Side-chain swaps in a minibinder against Fusarium 3-oxoacyl-[acyl-carrier protein] reductase

Target reductase: MVYSLNTPATPSSQAVAPALAAAPLFCSPERAPLVLPWRILFSCITIAVDISDPLSIKTMVKATVEVFGRLDYAVNSAGDRVIGANLTGTFDSMKEEARQMLRQQPLDTSAPAQSQRGAIVNISSIAGLIGIRYSSAYVAFKHGVSGITKNFALDYPEIKVNAVAPGYIATPITSAPGEMSRNAREKVANWVPMKRFGQPEEVAETIVWLLSGRSNFVHGTLIAIDSGYTAQ

Starting binder, 86 residues: SKAEKFRRAIAENPDINVIELIAVPDLGGEELKEKQKKLAKILRKLAEKAYKKAAKKAEEEGDPVAASNAEVFKLNIEALEEIENS

Computed backbone of the complex, before any changes:
């Protein structure tokens, strides 16, 4: 699992940055109680991939399967600036992931009647649920991620596909002293109902639950992790 | 550590594209480590290709975004080498 630690600390046009917990998703999610610290019990490999290159996406999926024998869980968290490449890259990633998962035996964690072959979680944003002033390109991108999540869920009922829509999440940049951090804190103090940043672990708990066998009827949905920001 | 430098560089670069694929890890500690080393070797070669592409674009276009992306891929290579040699 890779964090997108790109938090817009200053411009309102980047109101929401996606964030992921550091917790690896190589564990057995049906057995991974949410009571244990993820980073202590699990390790992961973090990579940067050029998602604008479809061959790089294919190579990464193939390498994972060559080493581990199968691909069961995927979390797609594209960056926020190159909108066309990031949306297309998310779609291409989902296609390669789904293609591989459909060739595999169902997950042992699926209920006997459900025959799930894998699970995919996409990282959207509250900008994928609502409009954000001065962020039209980012809003369009994240709404596109929300849209392809819904469509893949309909087209691939044997692959559990959902998205998370994070609100304001604490990152090293938003937690550091300075102008960017001060502006982010002011925005949270005025607009976030709980008056705090969410933690990366609070996003990860939902992602792991969505990947696990404990959410098998949750399919094609977007879950806001935003303190109720989008409920107002 | 080199992994921490890499993760920090991702956080400081809003233009980098990052993705993760996850396999079923019903593995013991030693077997998991061996597979992670093997995967890190394959993925380092992929990161080297991405580095060369970004560095070339930075040189030819004077693009500060491509230069920043090249630095992130360089740090990714270093973090993957650390795993390979662990």
């Amino acid at each position: 699992m890779v964090y997108s630690l790109n938090t817009p600390a200053t411009p309102s046009s980047q109101a929401v940055a996606p964030a992921l917990a550091a917790a690896p998703l190589f564990c057995s999610p049906e057995r991974a109680p949410l009571v244990l610290p993820w980073r202590i019990l699990f390790s992961c490999i973090t990579i940067a991939v050029d998602i604008s290159d479809p061959l790089s996406i294919k190579t990464m999926v193939k390498a994972t399967v060559e080493v581990f024998g199968r691909l069961d869980y995927a979390v797609n968290s594209a960056g926020d600036r190159v909108i066309g490449a990031n949306l297309t890259g998310t779609f291409d990633s989902m296609k390669e992931e789904a293609r591989q998962m459909l060739r595999q035996q169902p997950l042992d964690t699926s209920a006997p009647a459900q025959s799930q072959r894998g699970a995919i979680v996409n990282i959207s944003s509250i900008a994928g649920l609502i409009g954000i002033r001065y962020s039209s390109a980012y809003v369009a991108f994240k709404h596109g991620v929300s849209g392809i999540t819904k469509n893949f869920a309909l087209d691939y009922p044997e692959i559990k596909v959902n998205a998370v829509a994070p609100g304001y999440i604490a990152t090293p940049i938003t937690s550091a002293p300075g102008e960017m951090s001060r502006n982010a804190r002011e925005k949270v103090a005025n607009w976030v109902p709980m008056k705090r940043f969410g933690q990366p672990e609070e996003v990860a708990e939902t992602i792991v639950w969505l990947l696990s066998g404990r959410s098998n009827f949750v399919h094609g949905t977007l879950i806001a992790i935003d303190s109720g920001y989008t409920a107002q | 550590s080199k992994a921490e430098k890499f993760r920090r560089a991702i956080a400081e670069n809003p233009d980098i594209n990052v993705i993760e694929l996850i396999a079923v890890p019903d593995l013991g500690g030693e077997e998991l480590k061996e597979k992670q080393k093997k995967l890190a070797k394959i993925l380092r070669k992929l990161a080297e290709k991405a580095y060369k592409k970004a560095a070339k674009k930075a040189e030819e276009e004077g693009d500060p975004v491509a230069a920043s992306n090249a630095e992130v891929f360089k740090l990714n290579i270093e973090a993957l080498e650390e795993i390979e040699n662990s």

The site centres on a target strand running through Ile45, Thr46, Ile47 and Ala48, and a helix bearing Met60, Ala63, Val67 and Phe68. Target Asp50 and Arg81 add charge to this largely nonpolar surface. The starting binder meets it with three helices, a short strand and the loop leading into that strand.

All structures here are modelled, and every verdict on binding is a prediction drawn from them, not a measurement. Each round is compared with the parent sequence, the best design up to that point, and swaps always name binder residues.

1. What happens with Ile22Glu in the strand, Leu27Thr in the following loop and Leu43Ile in helix 2? Result: The set is predicted to weaken binding and is dropped. The variant cannot be placed reliably on the target. In the parent sequence, only Leu43 of the three has steady contacts, lying against target Ile47 and Met60. Isoleucine, which branches closer to the backbone, may fit there less well, though the other swaps could also be responsible.

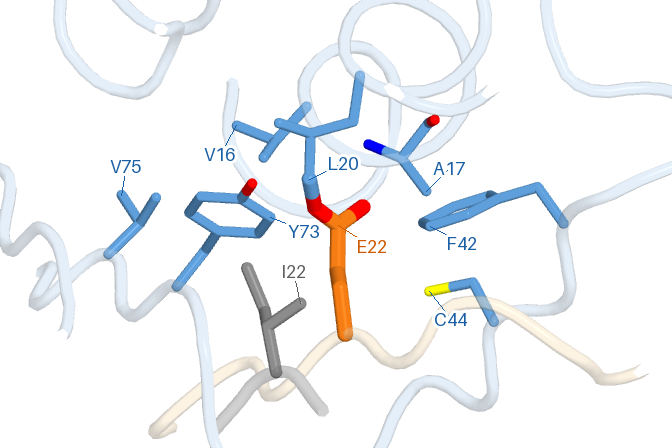
Ile22Glu, with the old side chain gray, the new one orange and target residues, including Phe42, Cys44 and Tyr73, blue. These views use one predicted model apiece and draw its polar contacts as dashes; the description keeps to bonds found in a majority of the models.

2. How do Glu12Trp in helix 1 and Asn76Val in helix 3 fare? Result: The predicted effect is negative, and neither is kept. Binder Glu12 only grazes target Ile173, while binder Asn76 rests on target Ile47. Valine might seem a natural partner for isoleucine, but the variant has no dependable bound model, leaving the cause open.

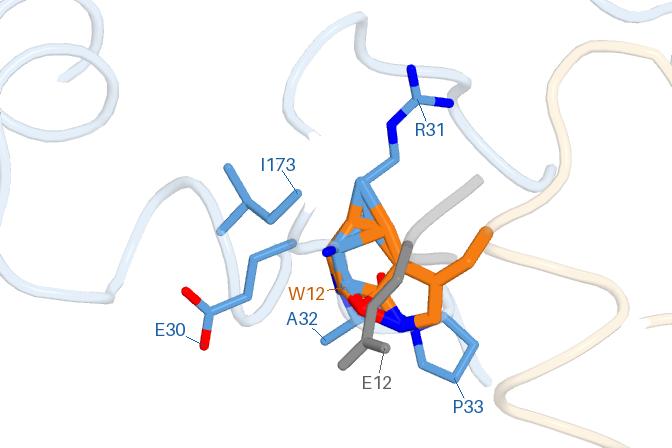
Glu12Trp, shown with target Arg31, Pro33 and Ile173.

3. What about Pro14Gly in the loop before the strand, with Val65Gln in helix 3? Result: Predicted binding is essentially unchanged, so the parent sequence stays. Both original residues merely brush the target. Gly14 forms a backbone hydrogen bond with target Asp80, Gln65 bonds to target Arg81, and the binder shifts, bringing its Ile10 onto target Val16. The new bonds may do little more than replace bonds to water.

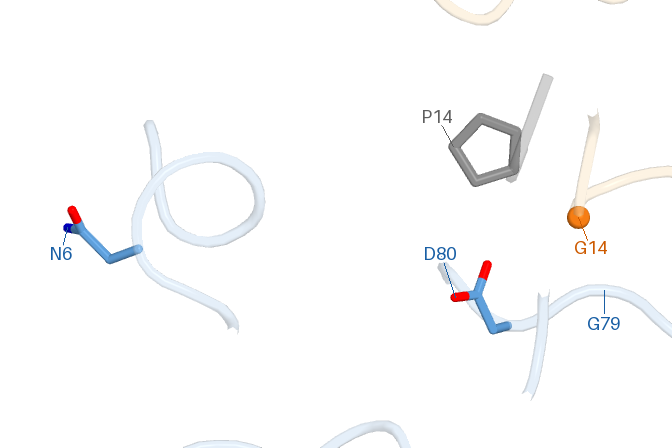
Pro14Gly, shown with target Gly79 and Asp80.

4. What follows from Ile10Val in helix 1, Glu20Asp in the strand and Ala40Trp in helix 2? Result: A predicted loss, and the swaps are discarded. Beforehand, Glu20 lies against target Met1, while Ile10 and Ala40 skim target Thr46 and Ile45 respectively. Bulky tryptophan could crowd the target strand, but the variant's placement is too uncertain to confirm that.

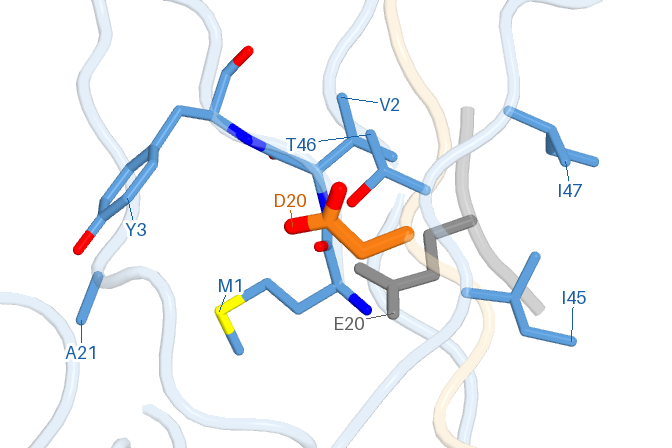
Glu20Asp overlaid on the parent's pose, with target Met1, Ile45 and Thr46.

5. What do Glu20His in the strand and Val24Arg just beyond it do? Result: They are predicted to strengthen binding greatly, and both enter the parent sequence. Position 20 leaves target Met1 for Ala23 and Val75, pairing its backbone with the latter. Where Val24 had no steady partner, Arg24 lies against target Phe68 and makes a backbone hydrogen bond to target Asp72. The binder shifts, and its Val18 and Ile22 gain backbone bonds to target Ser77 and Asp72, although helix 2 gives up some contacts. Strand pairing, which satisfies buried backbone groups, probably explains the gain, but neither swap can be credited alone.

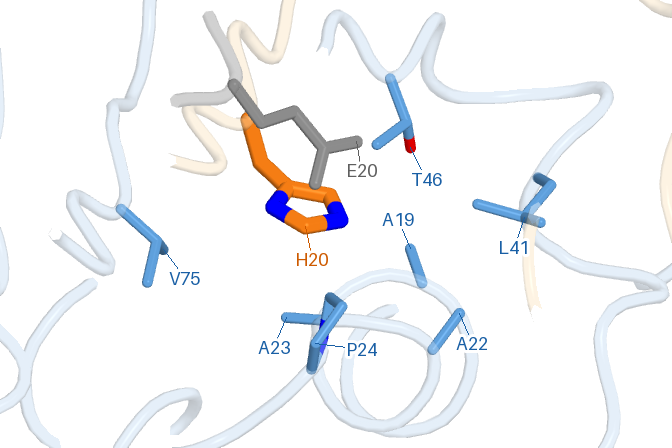
Glu20His, shown with target Ala23, Thr46 and Val75.

6. How does the binder respond to Asn17Asp and Ala23Leu, flanking its strand, plus Leu32Asn in helix 2? Result: A large predicted loss rules them out. Asn17 hydrogen-bonds to target Asn86 and the Gly79 backbone; aspartate, whose side chain cannot donate such bonds, instead sits against nonpolar target Val49 and Ile51. Positions 23 and 32 both lose target Phe68, and binder Leu21 loses packing as the pose moves. Misplaced charge and lost nonpolar contact may both contribute.

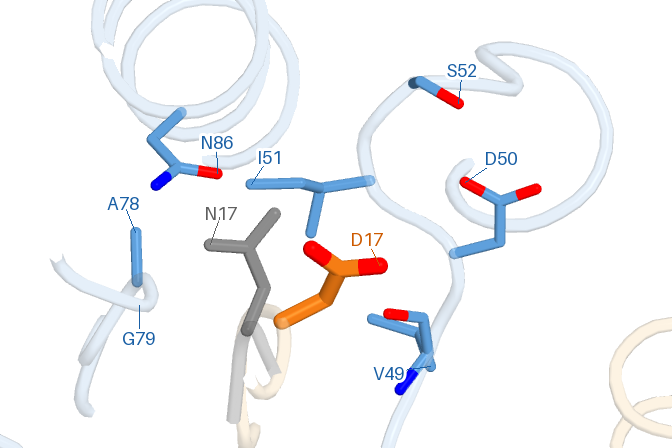
Asn17Asp, shown with target Val49, Ile51, Gly79 and Asn86.

7. What comes of Arg7Glu in helix 1 and Leu46Val in helix 2? Result: The pair is predicted to improve binding and is carried forward. Arg7 only brushes target Leu36 and Trp38, and Glu7 has no steady partner. Position 46 keeps target Thr59 and trades Ser56 for Met60. In the shifted pose, binder Lys49 forms a salt bridge with target Asp53, and binder Lys53 bonds to target Ser52. The smaller valine may let helix 2 settle better, though it is not tested alone.

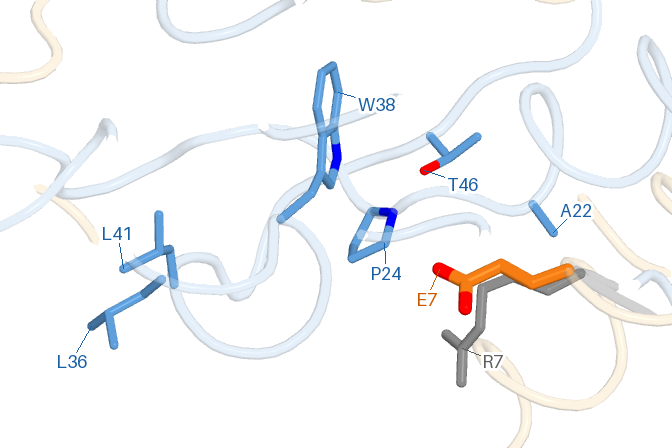
Arg7Glu, shown with target Ala22, Leu36 and Trp38.

8. What if helix 2 takes Lys35Phe and Lys53His? Result: The predicted effect is strongly negative, so both lysines stay. Binder Lys35 lies along target Val67 and Phe68 and bonds to the Val67 backbone; binder Lys53 engages target Asp50 and Ser52. No trustworthy pose emerges for the variant. Plausibly, phenylalanine's lack of a hydrogen-bonding tip and histidine's shorter, mostly neutral side chain cost these polar links.

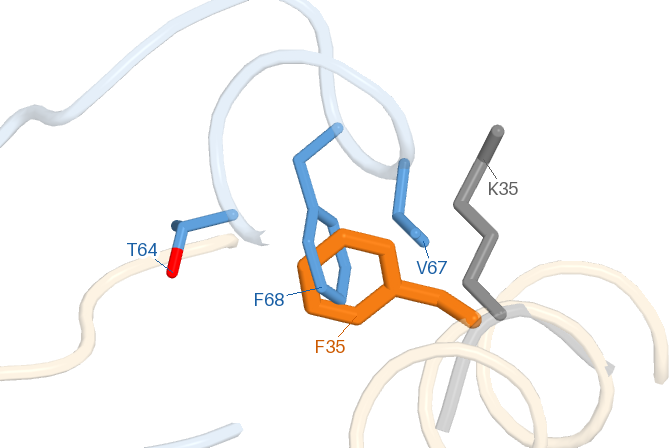
Lys35Phe overlaid on the parent's pose, with target Thr64, Val67 and Phe68.

9. Where do Arg8Val in helix 1 and His20Tyr in the strand lead? Result: They are predicted to impair binding and are set aside. Position 8 loses only a faint touch on target Pro172. Tyr20 preserves the packing and backbone bond with target Val75 and adds target Ala21. However, the binder moves, separating its Val46, Lys53 and Phe73 from target Met60, Ser52 and Asp50 respectively. The larger ring may be accommodated at the expense of contacts elsewhere.

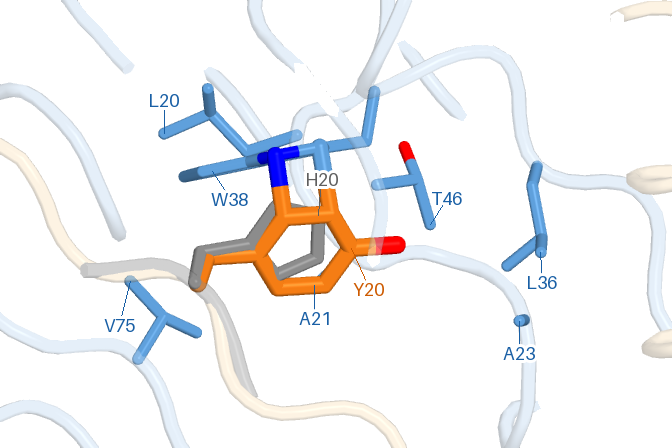
His20Tyr, shown with target Ala21, Thr46 and Val75.

10. How about Leu21Ile in the strand and Lys38Glu in helix 2? Result: Binding is predicted to weaken, and the parent sequence stands. Ile21 retains target Met60 and Leu71 and adds Thr64, while position 38 still rests on target Val67. Binder Glu7 and Asn76 gain contacts as the pose shifts, but binder Ile16, Asn17 and Ile19 lose theirs with target Ala48 or Val49. Disturbing that stretch may outweigh the additions.

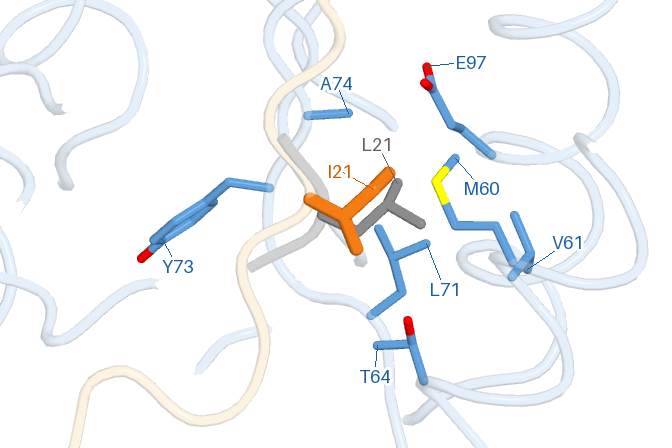
Leu21Ile, shown with target Met60, Thr64 and Leu71.

11. What is the effect of Glu7Arg, Lys53Arg and Asn76Gln, one in each helix? Result: A predicted gain, and all three join the parent sequence. Unlike the unengaged glutamate, the restored Arg7 lies on target Ala21 and Ala22 and bonds to the Ala21 backbone. Arg53 gives up target Ser52 but bridges both Asp50 and Asp53, a job suited to its broad charged tip. Gln76 keeps the bond to the target Ala48 backbone and, being longer, also nestles against Ile47 and Ala48. Binder Leu21 gains a backbone bond with target Ile45. The individual contributions cannot be separated.

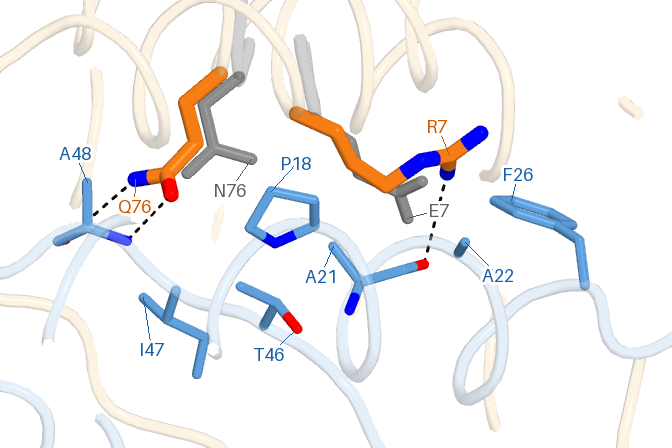
Glu7Arg and Asn76Gln, shown with target Ala21, Ala22, Ile47 and Ala48.

12. What do Leu21Glu in the strand and Ile42Leu and Val46Ile in helix 2 bring? Result: They are predicted to weaken binding sharply, and none is retained. Binder Leu21 sits among target Ile47, Met60 and Leu71, while binder Ile42 and Val46 cover the target helix from Ser56 to Ala63. Burying a charge at position 21 is a likely problem, although the variant yields no reliable pose to check.

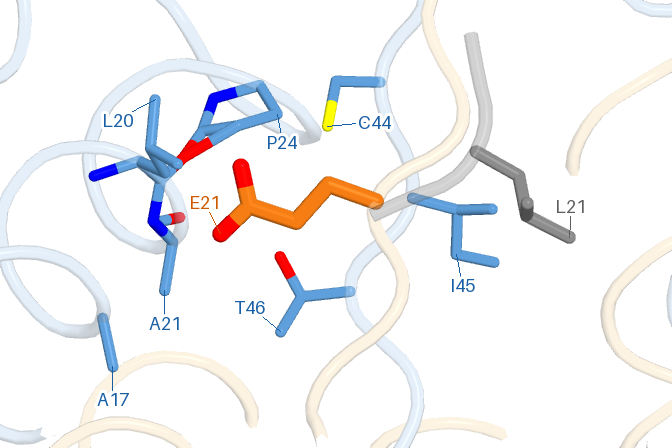
Leu21Glu overlaid on the parent's pose, with target Cys44, Ile45 and Thr46.

13. What happens with Gln36Asn in helix 2 and Gln76Ser in helix 3? Result: The predicted loss is large, so both glutamines remain. Asn36 turns glancing contacts into a hydrogen bond with target Ser43 and packing against target Ile45. Ser76 holds target Ala48 but loses Ile47. The binder shifts, gaining other contacts on the target strand while its Arg7 leaves target Ala21 and Ala22 and its His20 leaves target Leu20. That rearrangement may cost more than it supplies.

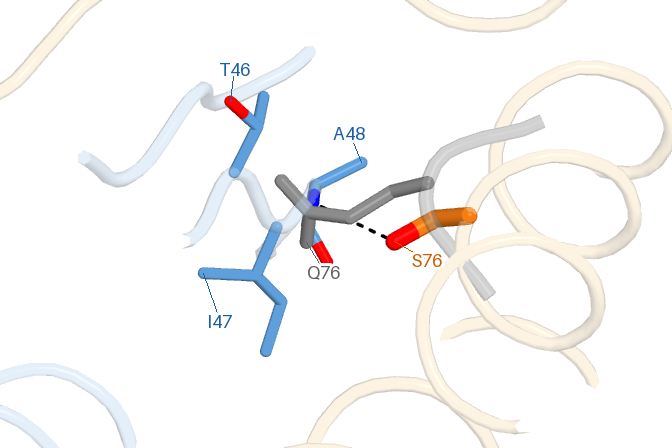
Gln76Ser, shown with target Thr46, Ile47 and Ala48.

14. How do Asn13Ala, Ile19Leu and Ala23Leu, in and around the strand, turn out? Result: The trio is predicted to impair binding severely and is dropped. Position 13 loses a marginal contact with target Gln14. Leu19 keeps its backbone bond to target Ile47 but moves its packing from that residue to target Asn76, while Leu23 adds contacts including target Ile45 and Thr64. Meanwhile binder Leu21 loses target Met60, and binder Ile22 loses its backbone bond to target Asp72. The new leucines may therefore unseat the strand between them.

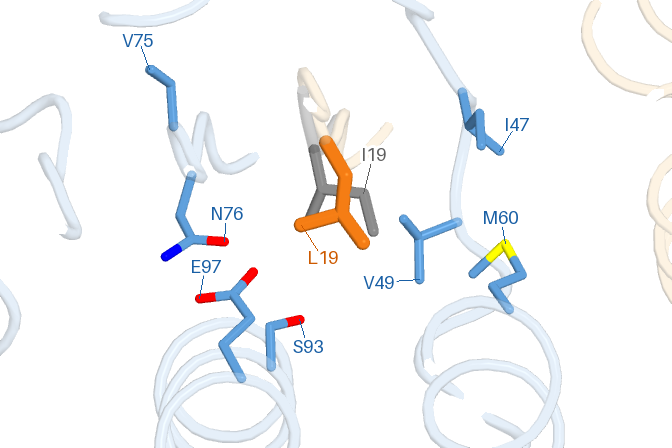
Ile19Leu, shown with target Ile47, Val49 and Asn76.

15. What about Ala3His in helix 1 and Ile16Glu in the loop before the strand? Result: The predicted effect is markedly negative, and neither is adopted. Position 3 moves from target Phe26 to Leu25. Ile16 covers target Ala48 and pairs with the target Gly79 backbone, whereas Glu16 only skims them. Binder Arg7 also loses target Ala22. Glutamate's preference for water may draw the loop away.

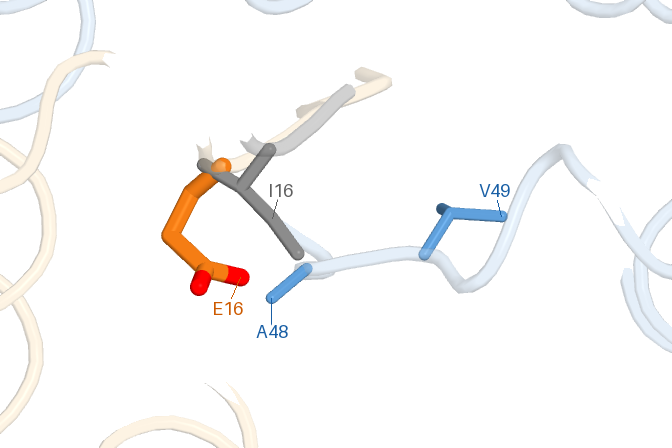
Ile16Glu, shown with target Ala48 and Val49.

16. What do Glu12Arg in helix 1 and Leu21Glu in the strand do together? Result: A large predicted loss leaves the parent sequence in place. Binder Glu12 hardly reaches target Pro172 and Ile173, whereas binder Leu21 occupies the nonpolar patch around target Met60. As in round 12, the variant has no dependable placement. This points to the shared Leu21Glu, though it is never tried alone.

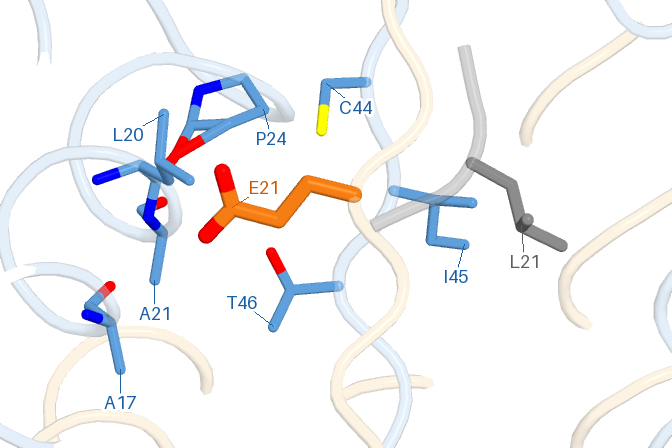
Leu21Glu overlaid on the parent's pose, with target Leu20, Cys44 and Ile45.

The best design overall comes from round 11 and is predicted to bind far more strongly than the start. It carries Glu20His, Val24Arg, Leu46Val, Lys53Arg and Asn76Gln, with position 7 back to arginine.

Final sequence: SKAEKFRRAIAENPDINVIHLIARPDLGGEELKEKQKKLAKILRKVAEKAYKRAAKKAEEEGDPVAASNAEVFKLQIEALEEIENS

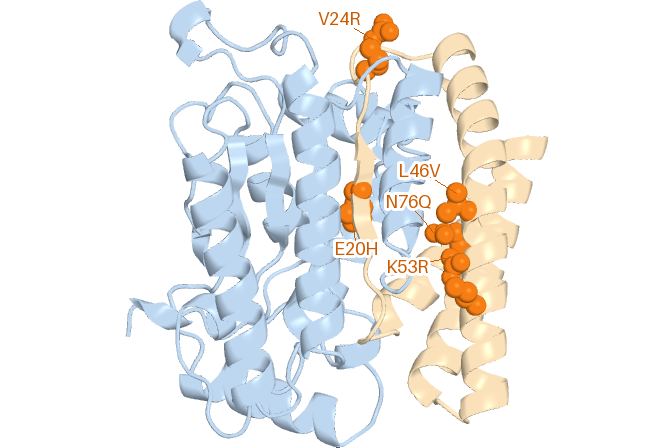
The final complex, with the target pale blue, the binder pale orange and side chains that differ from the start as orange spheres.

The predictions favor a binder whose residues 16 to 22 pair by backbone hydrogen bonds with two target stretches, Ile45 to Val49 and Asp72 to Gly79. Along this binder segment they prefer nonpolar Ile16, Ile19 and Leu21, a neutral amide at 17 and histidine at 20, followed by small Ala23 and long Arg24. In helix 2 they favor Leu32 and Lys35 against target Phe68, compact Val46 by target Met60, and positive charges at 49 and 53 facing the target's aspartates. Binder Arg7 and Gln76 each combine packing with a bond to the target backbone.

They disfavor designs with acidic residues at binder positions 16, 17 or 21, extra bulk at 20 or 23, rings at 35 and 53, or a shortened side chain at 76. Since every swap comes with others, these single-position preferences remain inferences.